# Nanobody changes against a Bacteroidota DUF4160 protein

A phenylalanine on a strand of the target, followed directly by three acidic residues, is the landmark of this site. A helix bearing several valines and a loop containing methionine, proline and isoleucine complete the surface. The target is a DUF4160 domain-containing protein from Bacteroidota, possibly just one domain of it, and the binder is a nanobody. All structures and binding effects here are computed, and none has been measured.

Target sequence: MNSSRIVISDGTYFYTSHTSKARTTCTDELLMPKIYEYLGYVLFIYTDDHMPIHVHVQYAEYESKVELHFEDEVLTLKVRKIRGVKLLPASNQKEINRFIENYAQGIVDKWVKIHVLKTKVKNEKITKKM

Starting nanobody: QVQLVESGGGLVQAGGSLRLSCAASGFDYDIYFMRWYRQAPGKEREWVAAILDFFNITYYADSVKGRFTISRDNAKNTVYLQMNSLKPEDTAVYYCNVIIDDSIGGYEDYWGQGTQVTVSA

A model of the two together, with the target as the first chain:
């Protein structure tokens, strides 16, 4: 068994998912902590991702990746496709994009906690419509 | 070439203060993230503080909260670490780290050479 990348905080490990027989493979239930739940949307961050800052959004069978870009003091969201997964329908994506813009500071804080501070984040359930 | 130059290290008695500076140059893009790390002899490099300029948010390791303050000069690509109430366990080489969006889809982190901080009992 080859060693894998380990990020240690209070007994929590981060591993890559199973990929190929030529690499160290592990499954870790903490690979994608939830950060927000909003009107049936689940926002989560993969712990093995890097820049740009981004969040994954799951809604029913759909999933999209939303990158947060900070250029010229402006926040711009870029929606990215994930191979093998259907993108959110346009109306749902528009709705969650408004949420992401309103919660951008919180999303970034949780991203920093996960990737820079290597600490746990809490999931927050938001019931107030944007 | 991207250059990071740390300064402000030195020898100080316990309870004293130092102010570290990190000047970043050699790029045309906005700095996304500025961070301070430190490495004591025989230990692994550890994170100390970070600043995300867009939201003016600062972050600190538990071991330095209330004693250290990270700040940035918005008109310059310079980050500061004000270190107060220094303890011997703060003795380390302090490194500046920046993350730059290079506009071609890549993000790169860059490290300075480090500045020595020594806190005597």
């Amino acid at each position: 068994m080859n060693s894998s990348r380990i990020v240690i905080s209070d007994g929590t490990y981060f591993y890559t998912s199973h990929t190929s027989k030529a690499r160290t493979t592990c499954t870790d239930e903490l690979l994608m902590p939830k950060i927000y739940e909003y009107l049936g949307y689940v926002l989560f961050i993969y712990t093995d991702d890097h820049m740009p800052i981004h969040v994954h959004v799951q809604y029913a069978e759909y999933e999209s990746k939303v990158e947060l870009h900070f250029e010229d003091e402006v926040l711009t969201l870029k929606v990215r496709k994930i191979r093998g997964v259907k993108l959110l329908p346009a109306s749902n994506q528009k709705e969650i994009n408004r949420f992401i813009e309103n919660y951008a500071q919180g999303i970034v804080d949780k991203w920093v906690k996960i990737h820079v501070l290597k600490t746990k984040v809490k999931n927050e359930k938001i019931t107030k419509k944007m | 070439q991207v250059q990071l130059v740390e300064s402000g290290g030195g020898l100080v008695q316990a309870g004293g203060s130092l102010r570290l500076s990190c000047a970043a140059s050699g790029f045309d893009y906005d700095i996304y993230f500025m961070r301070w790390y430190r490495q004591a002899p025989g230990k692994e490099r550890e994170w100390v503080a970070a600043i995300l300029d867009f939201f003016n948010i600062t972050y600190y390791a538990d071991s330095v909260k209330g004693r250290f303050t990270i700040s940035r000069d918005n008109a310059k690509n310079t980050v500061y670490l004000q270190m107060n109430s220094l303890k011997p366990e703060d003795t380390a080489v302090y490194y500046c780290n920046v993350i730059i969006d290079d506009s071609i889809g890549g993000y790169e982190d860059y490290w300075g050479q480090g500045t020595q901080v020594t806190v005597s009992a």

Numbering runs sequentially along each chain, without an antibody scheme. Every change is in the binder, and each mutant is made from the running best and compared with it.

## Tyr107Phe

The binder's Tyr107, in CDR3, rests against Met51 and Pro52 of a target loop. Removing its hydroxyl leaves computed binding about the same, and the starting design stays. The mutant cannot be placed reliably, so what the phenylalanine touches is unknown.

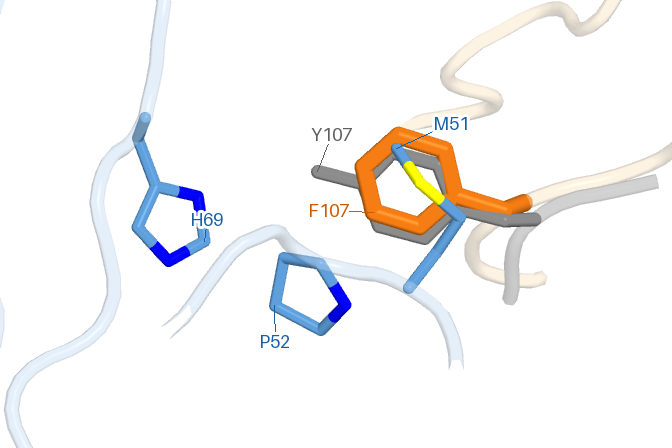
Tyr107Phe overlaid on the earlier pose near target Met51, Pro52 and His69, with the old side chain gray, the new one orange and the target's residues blue. Throughout, dashed lines are the polar contacts of just the one model drawn; only those that persist from model to model count as bonds in the text.

## Arg35Ile

In CDR1, Arg35 only grazes Val116 on the target helix. With isoleucine there, computed binding goes up, and this mutant becomes the running best.

Ile35 packs against that valine. The binder's Phe33 also gains target Trp111, while its Phe54 loses target Leu75. A compact hydrocarbon probably suits this nonpolar patch better than a long, charged side chain.

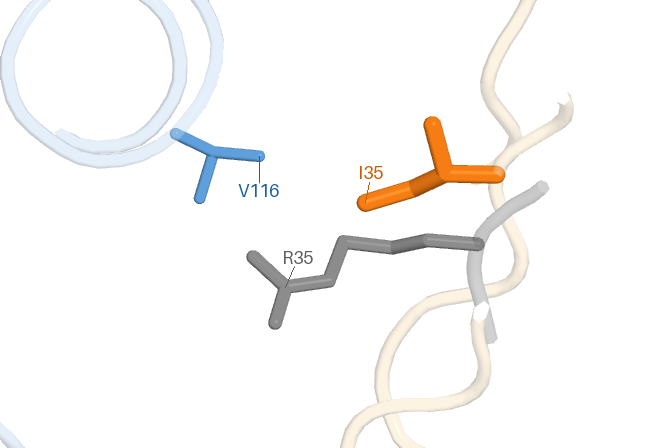
Arg35Ile beside target Val116.

## Gly106Thr

Gly106 in CDR3 brushes the target's Met51. Threonine makes no real difference to computed binding and is not kept. It finds no lasting partner, which suggests that the added side chain has little to work with.

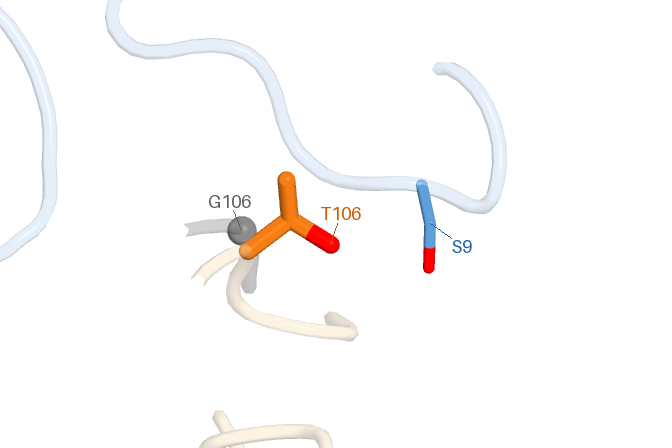
Gly106Thr and target Ser9, with the old binder overlaid on the new pose.

## Phe54Tyr and Gly105Phe

The CDR2 residue Phe54 lies against the target's Phe70, Glu73 and Val74, whereas Gly105 in CDR3 has no consistent contact. Computed binding holds level with both changes, so the running best stands.

Tyr54 retains target Phe70 and Glu73 but loses Val74, and Phe105 remains unengaged. The binder's Asp30 comes close to the like-charged target Asp72. Position 54 appears to have room for a hydroxyl.

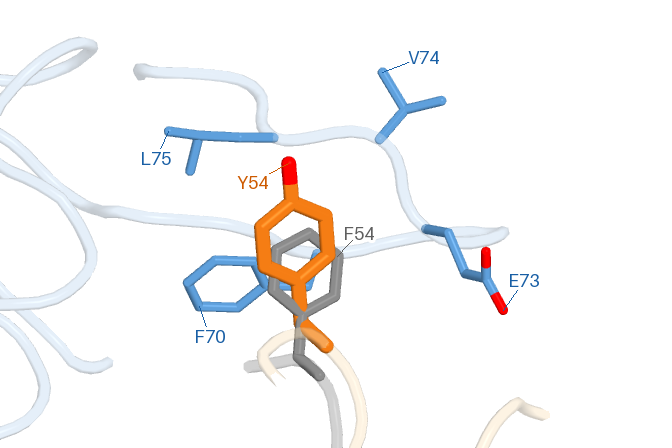
Phe54Tyr among target Phe70, Glu73, Val74 and Leu75.

## Leu52Asn and Tyr59Pro

Both CDR2 positions face the target helix: Leu52 meets its Val108, and Tyr59 hydrogen-bonds to its Asp109 while leaning on Val112 and Leu117. Computed binding goes down sharply, and the pair is discarded.

No dependable pose emerges. Asparagine makes a nonpolar contact polar, while proline removes both ring and hydroxyl and restricts the backbone. Either could account for the loss.

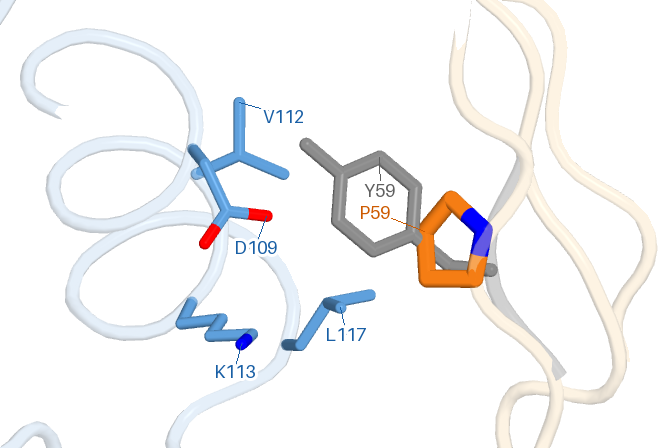
Tyr59Pro overlaid on the earlier pose near target Asp109, Val112, Lys113 and Leu117.

## Gly106Asp

This change puts a negative charge where glycine skims the target's Met51. Computed binding is essentially unchanged, and glycine stays.

Like threonine, aspartate forms no persistent contact here. Elsewhere, the binder's Asp30 hydrogen-bonds to the backbone of target Asp72 but also nears its charge, so those effects may offset each other.

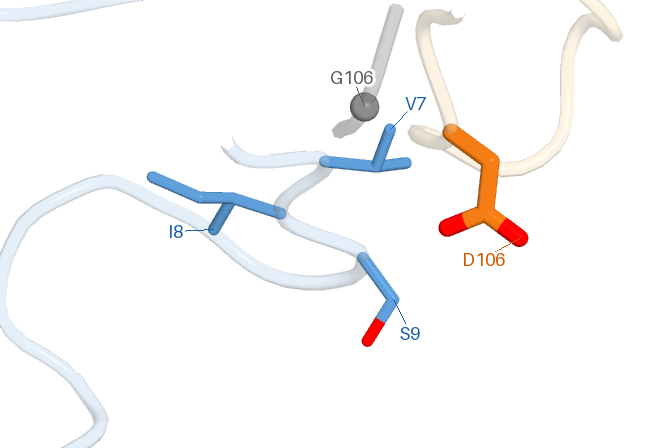
Gly106Asp near target Val7, Ile8 and Ser9, with the old binder overlaid on the new pose.

## Phe54Asp and Gly105Tyr

Aspartate replaces the ring that covers target Phe70, Glu73 and Val74, and tyrosine replaces the unengaged Gly105. Computed binding goes down, and neither is retained.

The pose is uncertain. Since a ring at 105 was tolerated earlier, Asp54 is the likelier cause: it gives up packing surface and would put an acid beside the target's Glu73.

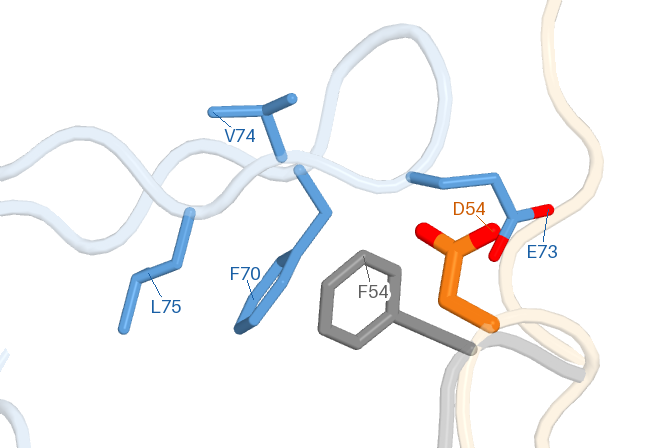
Phe54Asp overlaid on the earlier pose near target Phe70, Glu73, Val74 and Leu75.

## Ile35Met and Phe55Tyr

Ile35 contacts the target's Val116, while Phe55 in CDR2 spans Phe70 on the target strand and Ala104, Gln105 and Val108 on its helix. This mutant's computed binding goes down, leaving the running best in place.

Both new side chains keep the same partners, so the contacts do not explain the decline. A partly buried hydroxyl or the greater flexibility of methionine might carry a cost.

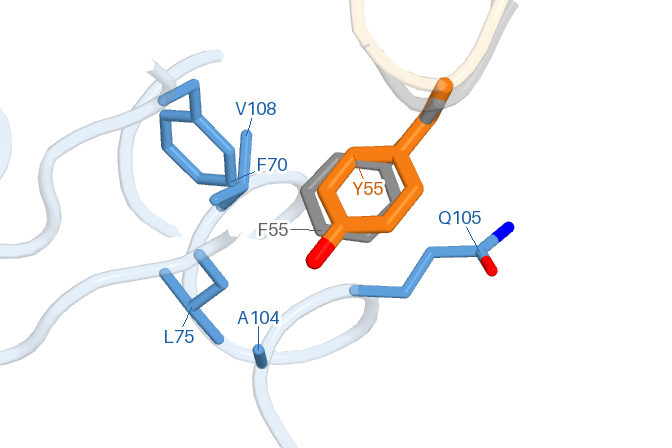
Phe55Tyr among target Phe70, Leu75, Ala104, Gln105 and Val108, with the old binder overlaid on the new pose.

## Phe54Tyr and Phe55Leu

These neighboring rings share the target's Phe70, with Phe54 extending toward its Glu73 and Phe55 toward its helix. Down goes computed binding, and both phenylalanines stay.

The model cannot settle on a pose. Tyr54 was tolerated in another pairing, so suspicion falls on Leu55, which may be too small to span strand and helix.

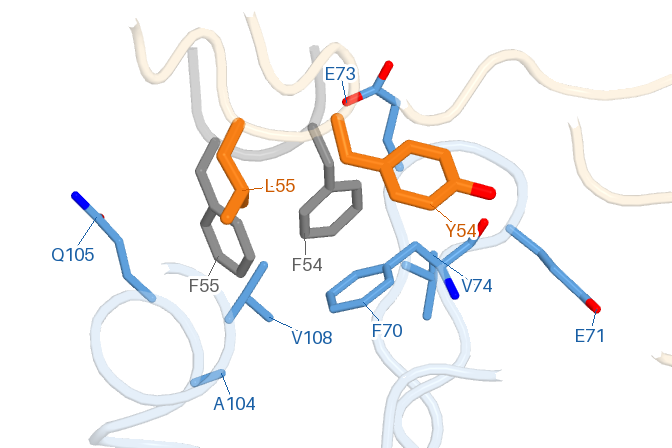
Phe55Leu and Phe54Tyr overlaid on the earlier pose near target Phe70, Glu73, Val74, Ala104, Gln105 and Val108.

## Phe33Asp and Gly106Val

Phe33 in CDR1 sits against the target's Ile53, Trp111 and Val112, while Gly106 is at the fringe of target Met51. Computed binding goes down by a large margin, and the mutant is dropped.

Its placement is unreliable. Position 106 accepted two other side chains, so the more plausible cause is a carboxylate at 33 facing hydrophobic residues, though valine is not tested alone.

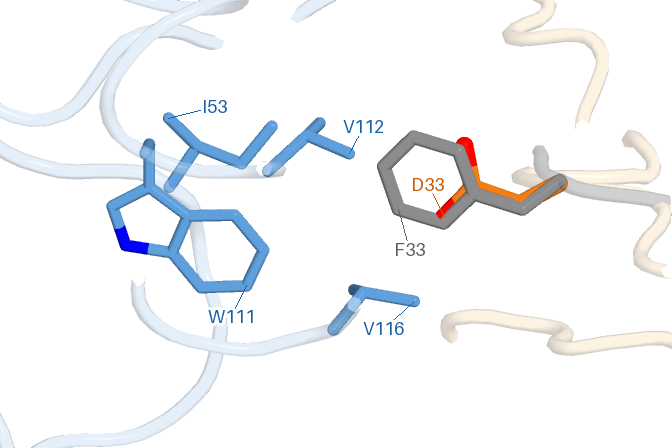
Phe33Asp overlaid on the earlier pose near target Ile53, Trp111, Val112 and Val116.

## Leu52Arg and Phe54Asn

Leu52 touches target Val108, and Phe54 covers target Phe70, Glu73 and Val74. With both replaced, computed binding goes down steeply, so the running best is unchanged.

There is no trustworthy pose to inspect. Two hydrophobic side chains become charged or polar at once, which probably undermines CDR2's packing, but their shares cannot be separated.

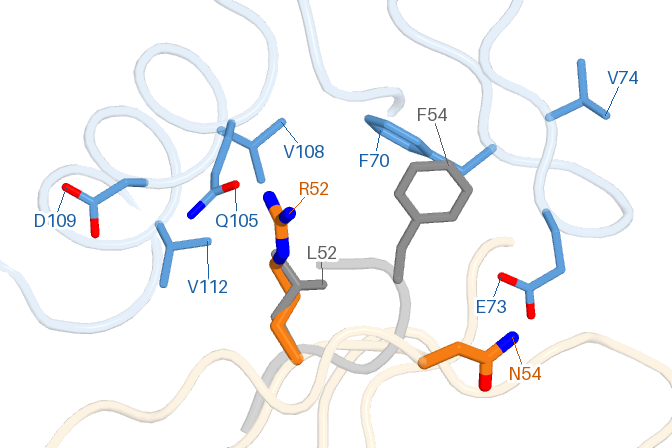
Phe54Asn and Leu52Arg overlaid on the earlier pose near target Phe70, Glu73, Val74, Gln105, Val108, Asp109 and Val112.

## Phe55Glu and Tyr107His

Phe55 bridges the target's Phe70 and helix, and Tyr107 rests on target Met51. The result is that computed binding goes down, and the pair is set aside.

The docking is again in doubt. Glutamate seems a poor match for the largely nonpolar surroundings of position 55, although histidine at 107 may contribute too.

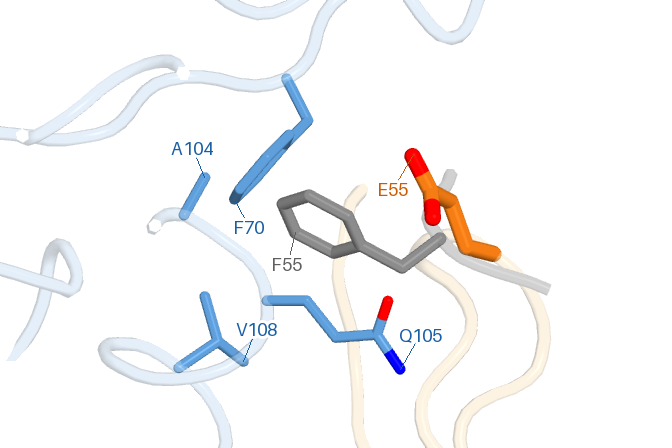
Phe55Glu beside target Phe70, Ala104, Gln105 and Val108.

## Asp101Thr and Gly105Ala

Within CDR3, Asp101 lies against the target's Met51, and Gly105 makes no regular contact. Computed binding goes up, and both changes enter the running best.

Thr101 reaches target Ile53 and Trp111 as well as Met51, while Ala105 stays free. Target Phe70 exchanges the binder's Tyr32 for Ile31, and the binder's Asp30 hydrogen-bonds to the backbone of target Asp72, close to its charge. Removing an acid from hydrophobic surroundings is a plausible explanation, but alanine could also help by stiffening the loop.

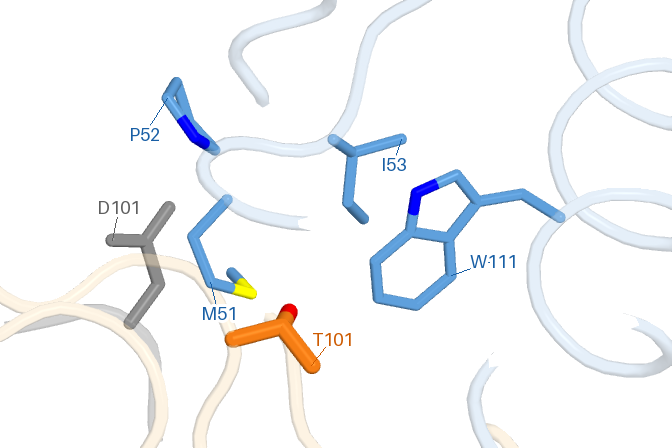
Asp101Thr among target Met51, Pro52, Ile53 and Trp111.

## Tyr107Phe with Thr101 and Ala105 in place

In this background, Tyr107 contacts the target's His50 and Met51. Computed binding scarcely moves on switching to phenylalanine, so tyrosine remains.

The new ring keeps target His50 and trades Met51 for Trp111 and Val116. Together with the earlier test, this suggests that the hydroxyl contributes little.

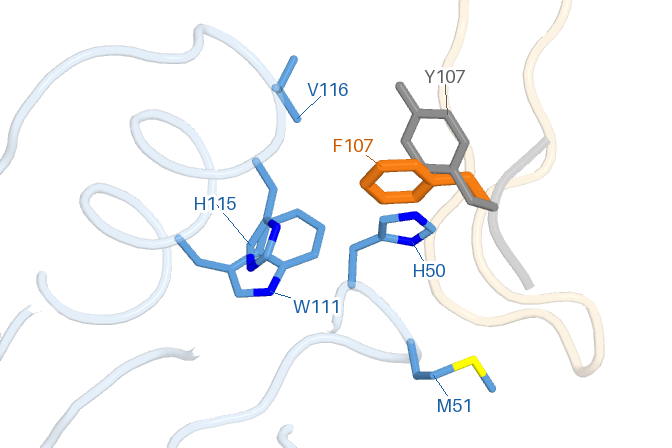
Tyr107Phe near target His50, Met51, Trp111, His115 and Val116.

## Leu52Ile and Ile57Trp

Leu52 now makes only glancing contact with target Val108, and its CDR2 neighbor Ile57 meets target Gln105. For this pair computed binding goes down, and neither change carries forward.

The binder shifts, placing Ile52 on target Val112 and Trp57 on target Gln105 and Val108. Meanwhile the binder's Ile31, Phe55 and Thr101 lose target Phe70, Ala104 and Ile53, respectively. The altered bulk and branching may buy local contact at the expense of the wider fit.

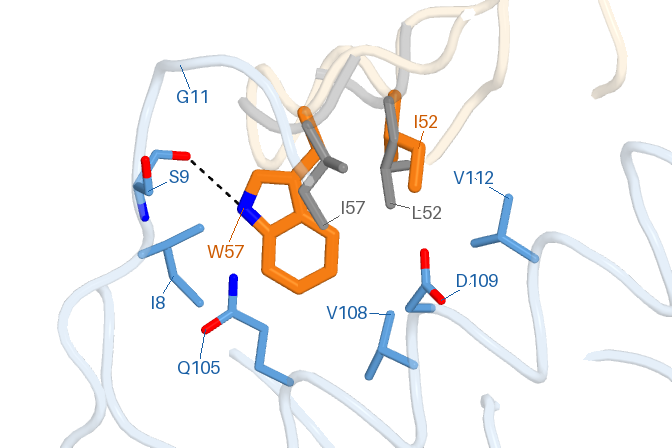
Ile57Trp and Leu52Ile near target Gln105, Val108, Asp109 and Val112, with the old binder overlaid on the new pose.

## Thr101Leu and Ile104Arg

Thr101 touches the target's Met51, Ile53 and Trp111, whereas Ile104, also in CDR3, has no stable partner. Computed binding goes up markedly, making this the running best.

In a shifted pose, Arg104 lies along target Glu71 and forms a salt bridge with target Asp72, while Leu101 concentrates on target Ile53. The binder's Phe33 trades target Trp111 for Leu117, its Leu52 regains target Val108, and its Phe55 loses target Ala104. The binder's Asp30 loses its backbone hydrogen bond and nears target Glu73.

A positive charge at the acidic stretch is an attractive explanation, but leucine and the new pose may share the credit.

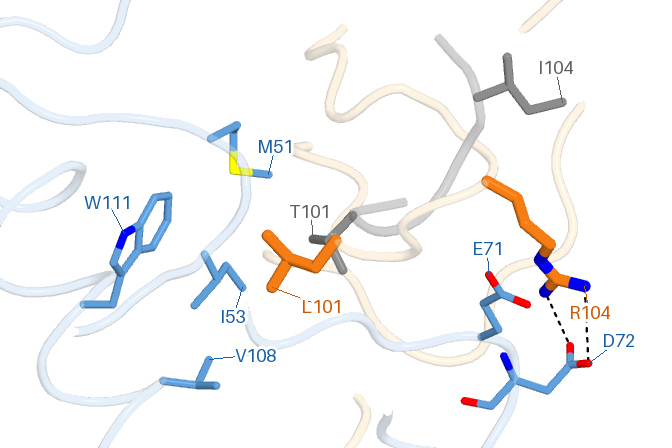
Thr101Leu and Ile104Arg with target Met51, Ile53, Glu71, Asp72, Val108 and Trp111.

## Phe54Trp

Phe54 now rests on the target's Glu73 alone. Tryptophan leaves computed binding roughly where it was and is not adopted.

The pose moves, and the larger ring adds target Phe70 and Val74. The binder's Asp30 and Phe55 also gain contacts, but its Ser103 loses a backbone hydrogen bond with target Phe70. These gains and losses may cancel.

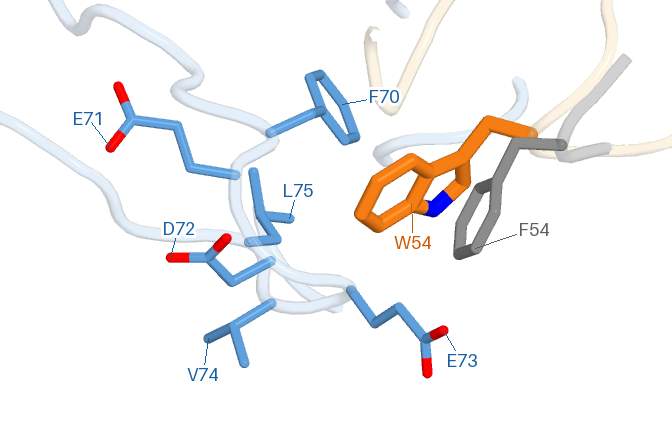
Phe54Trp beside target Phe70, Glu71, Asp72, Glu73, Val74 and Leu75.

## Asp30Asn and Asp102Thr

Both aspartates sit near the target's acids. Asp30 in CDR1 presses on target Asp72 and is close to Glu73, while Asp102 in CDR3 hydrogen-bonds to the backbone of that same Asp72. Computed binding goes down when both are neutralized, so they stay.

The binder repositions, with Asn30 just grazing target Asp72 and Thr102 just grazing target Met51. The binder's Ser103 loses its backbone bond to target Phe70, and its Arg104 and Leu52 slip off target Glu71 and Val108, although its Phe55 regains target Ala104. The aspartates may support an arrangement worth more than their repulsion costs.

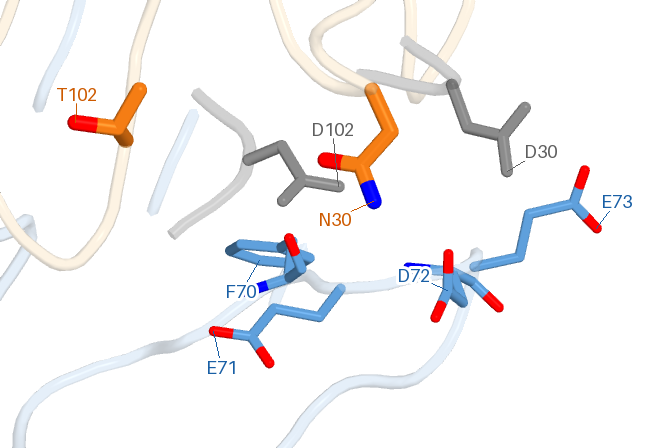
Asp30Asn and Asp102Thr near target Phe70, Glu71, Asp72 and Glu73.

## The final design

The best design overall is the Thr101Leu and Ile104Arg mutant. It differs from the start by Arg35Ile, Asp101Leu, Ile104Arg and Gly105Ala. Its computed binding is far higher, and its interface is modelled with confidence.

Final nanobody: QVQLVESGGGLVQAGGSLRLSCAASGFDYDIYFMIWYRQAPGKEREWVAAILDFFNITYYADSVKGRFTISRDNAKNTVYLQMNSLKPEDTAVYYCNVIILDSRAGYEDYWGQGTQVTVSA

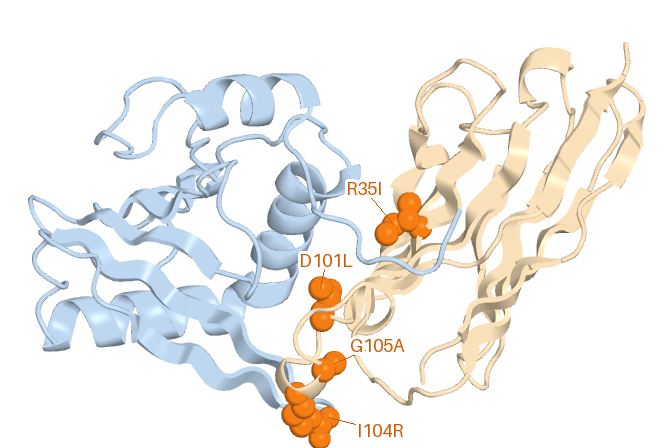
The whole final complex, with the target pale blue, the binder pale orange and side chains that differ from the start as orange spheres.

## What this target wants

Along the target helix, the predictions favor hydrophobic side chains: binder Phe33 and Ile35 at Val116, Leu52 at Val108, and Phe55 reaching across to Phe70. The binder's Tyr59 and framework Trp47 add packing and hydrogen bonds, to target Asp109 and the Leu117 backbone respectively. Binder position 54 appears to accept any of phenylalanine, tyrosine or tryptophan.

In CDR3, the predictions favor an uncharged residue at 101 against target Ile53, together with arginine at 104 facing target Glu71 and Asp72. They also favor preserving the hydrogen bonds from binder Asp102 and Ser103 to that stretch's backbone. Binder positions 105 and 106 offer little direct contact, and 107 takes tyrosine or phenylalanine.

The predictions argue against charged or small polar residues at binder positions 33, 52, 54 and 55, against proline at 59 or extra bulk at 57, and against neutralizing Asp30 and Asp102 together. Each of these warnings rests on paired changes, so the cost of any single one remains an inference.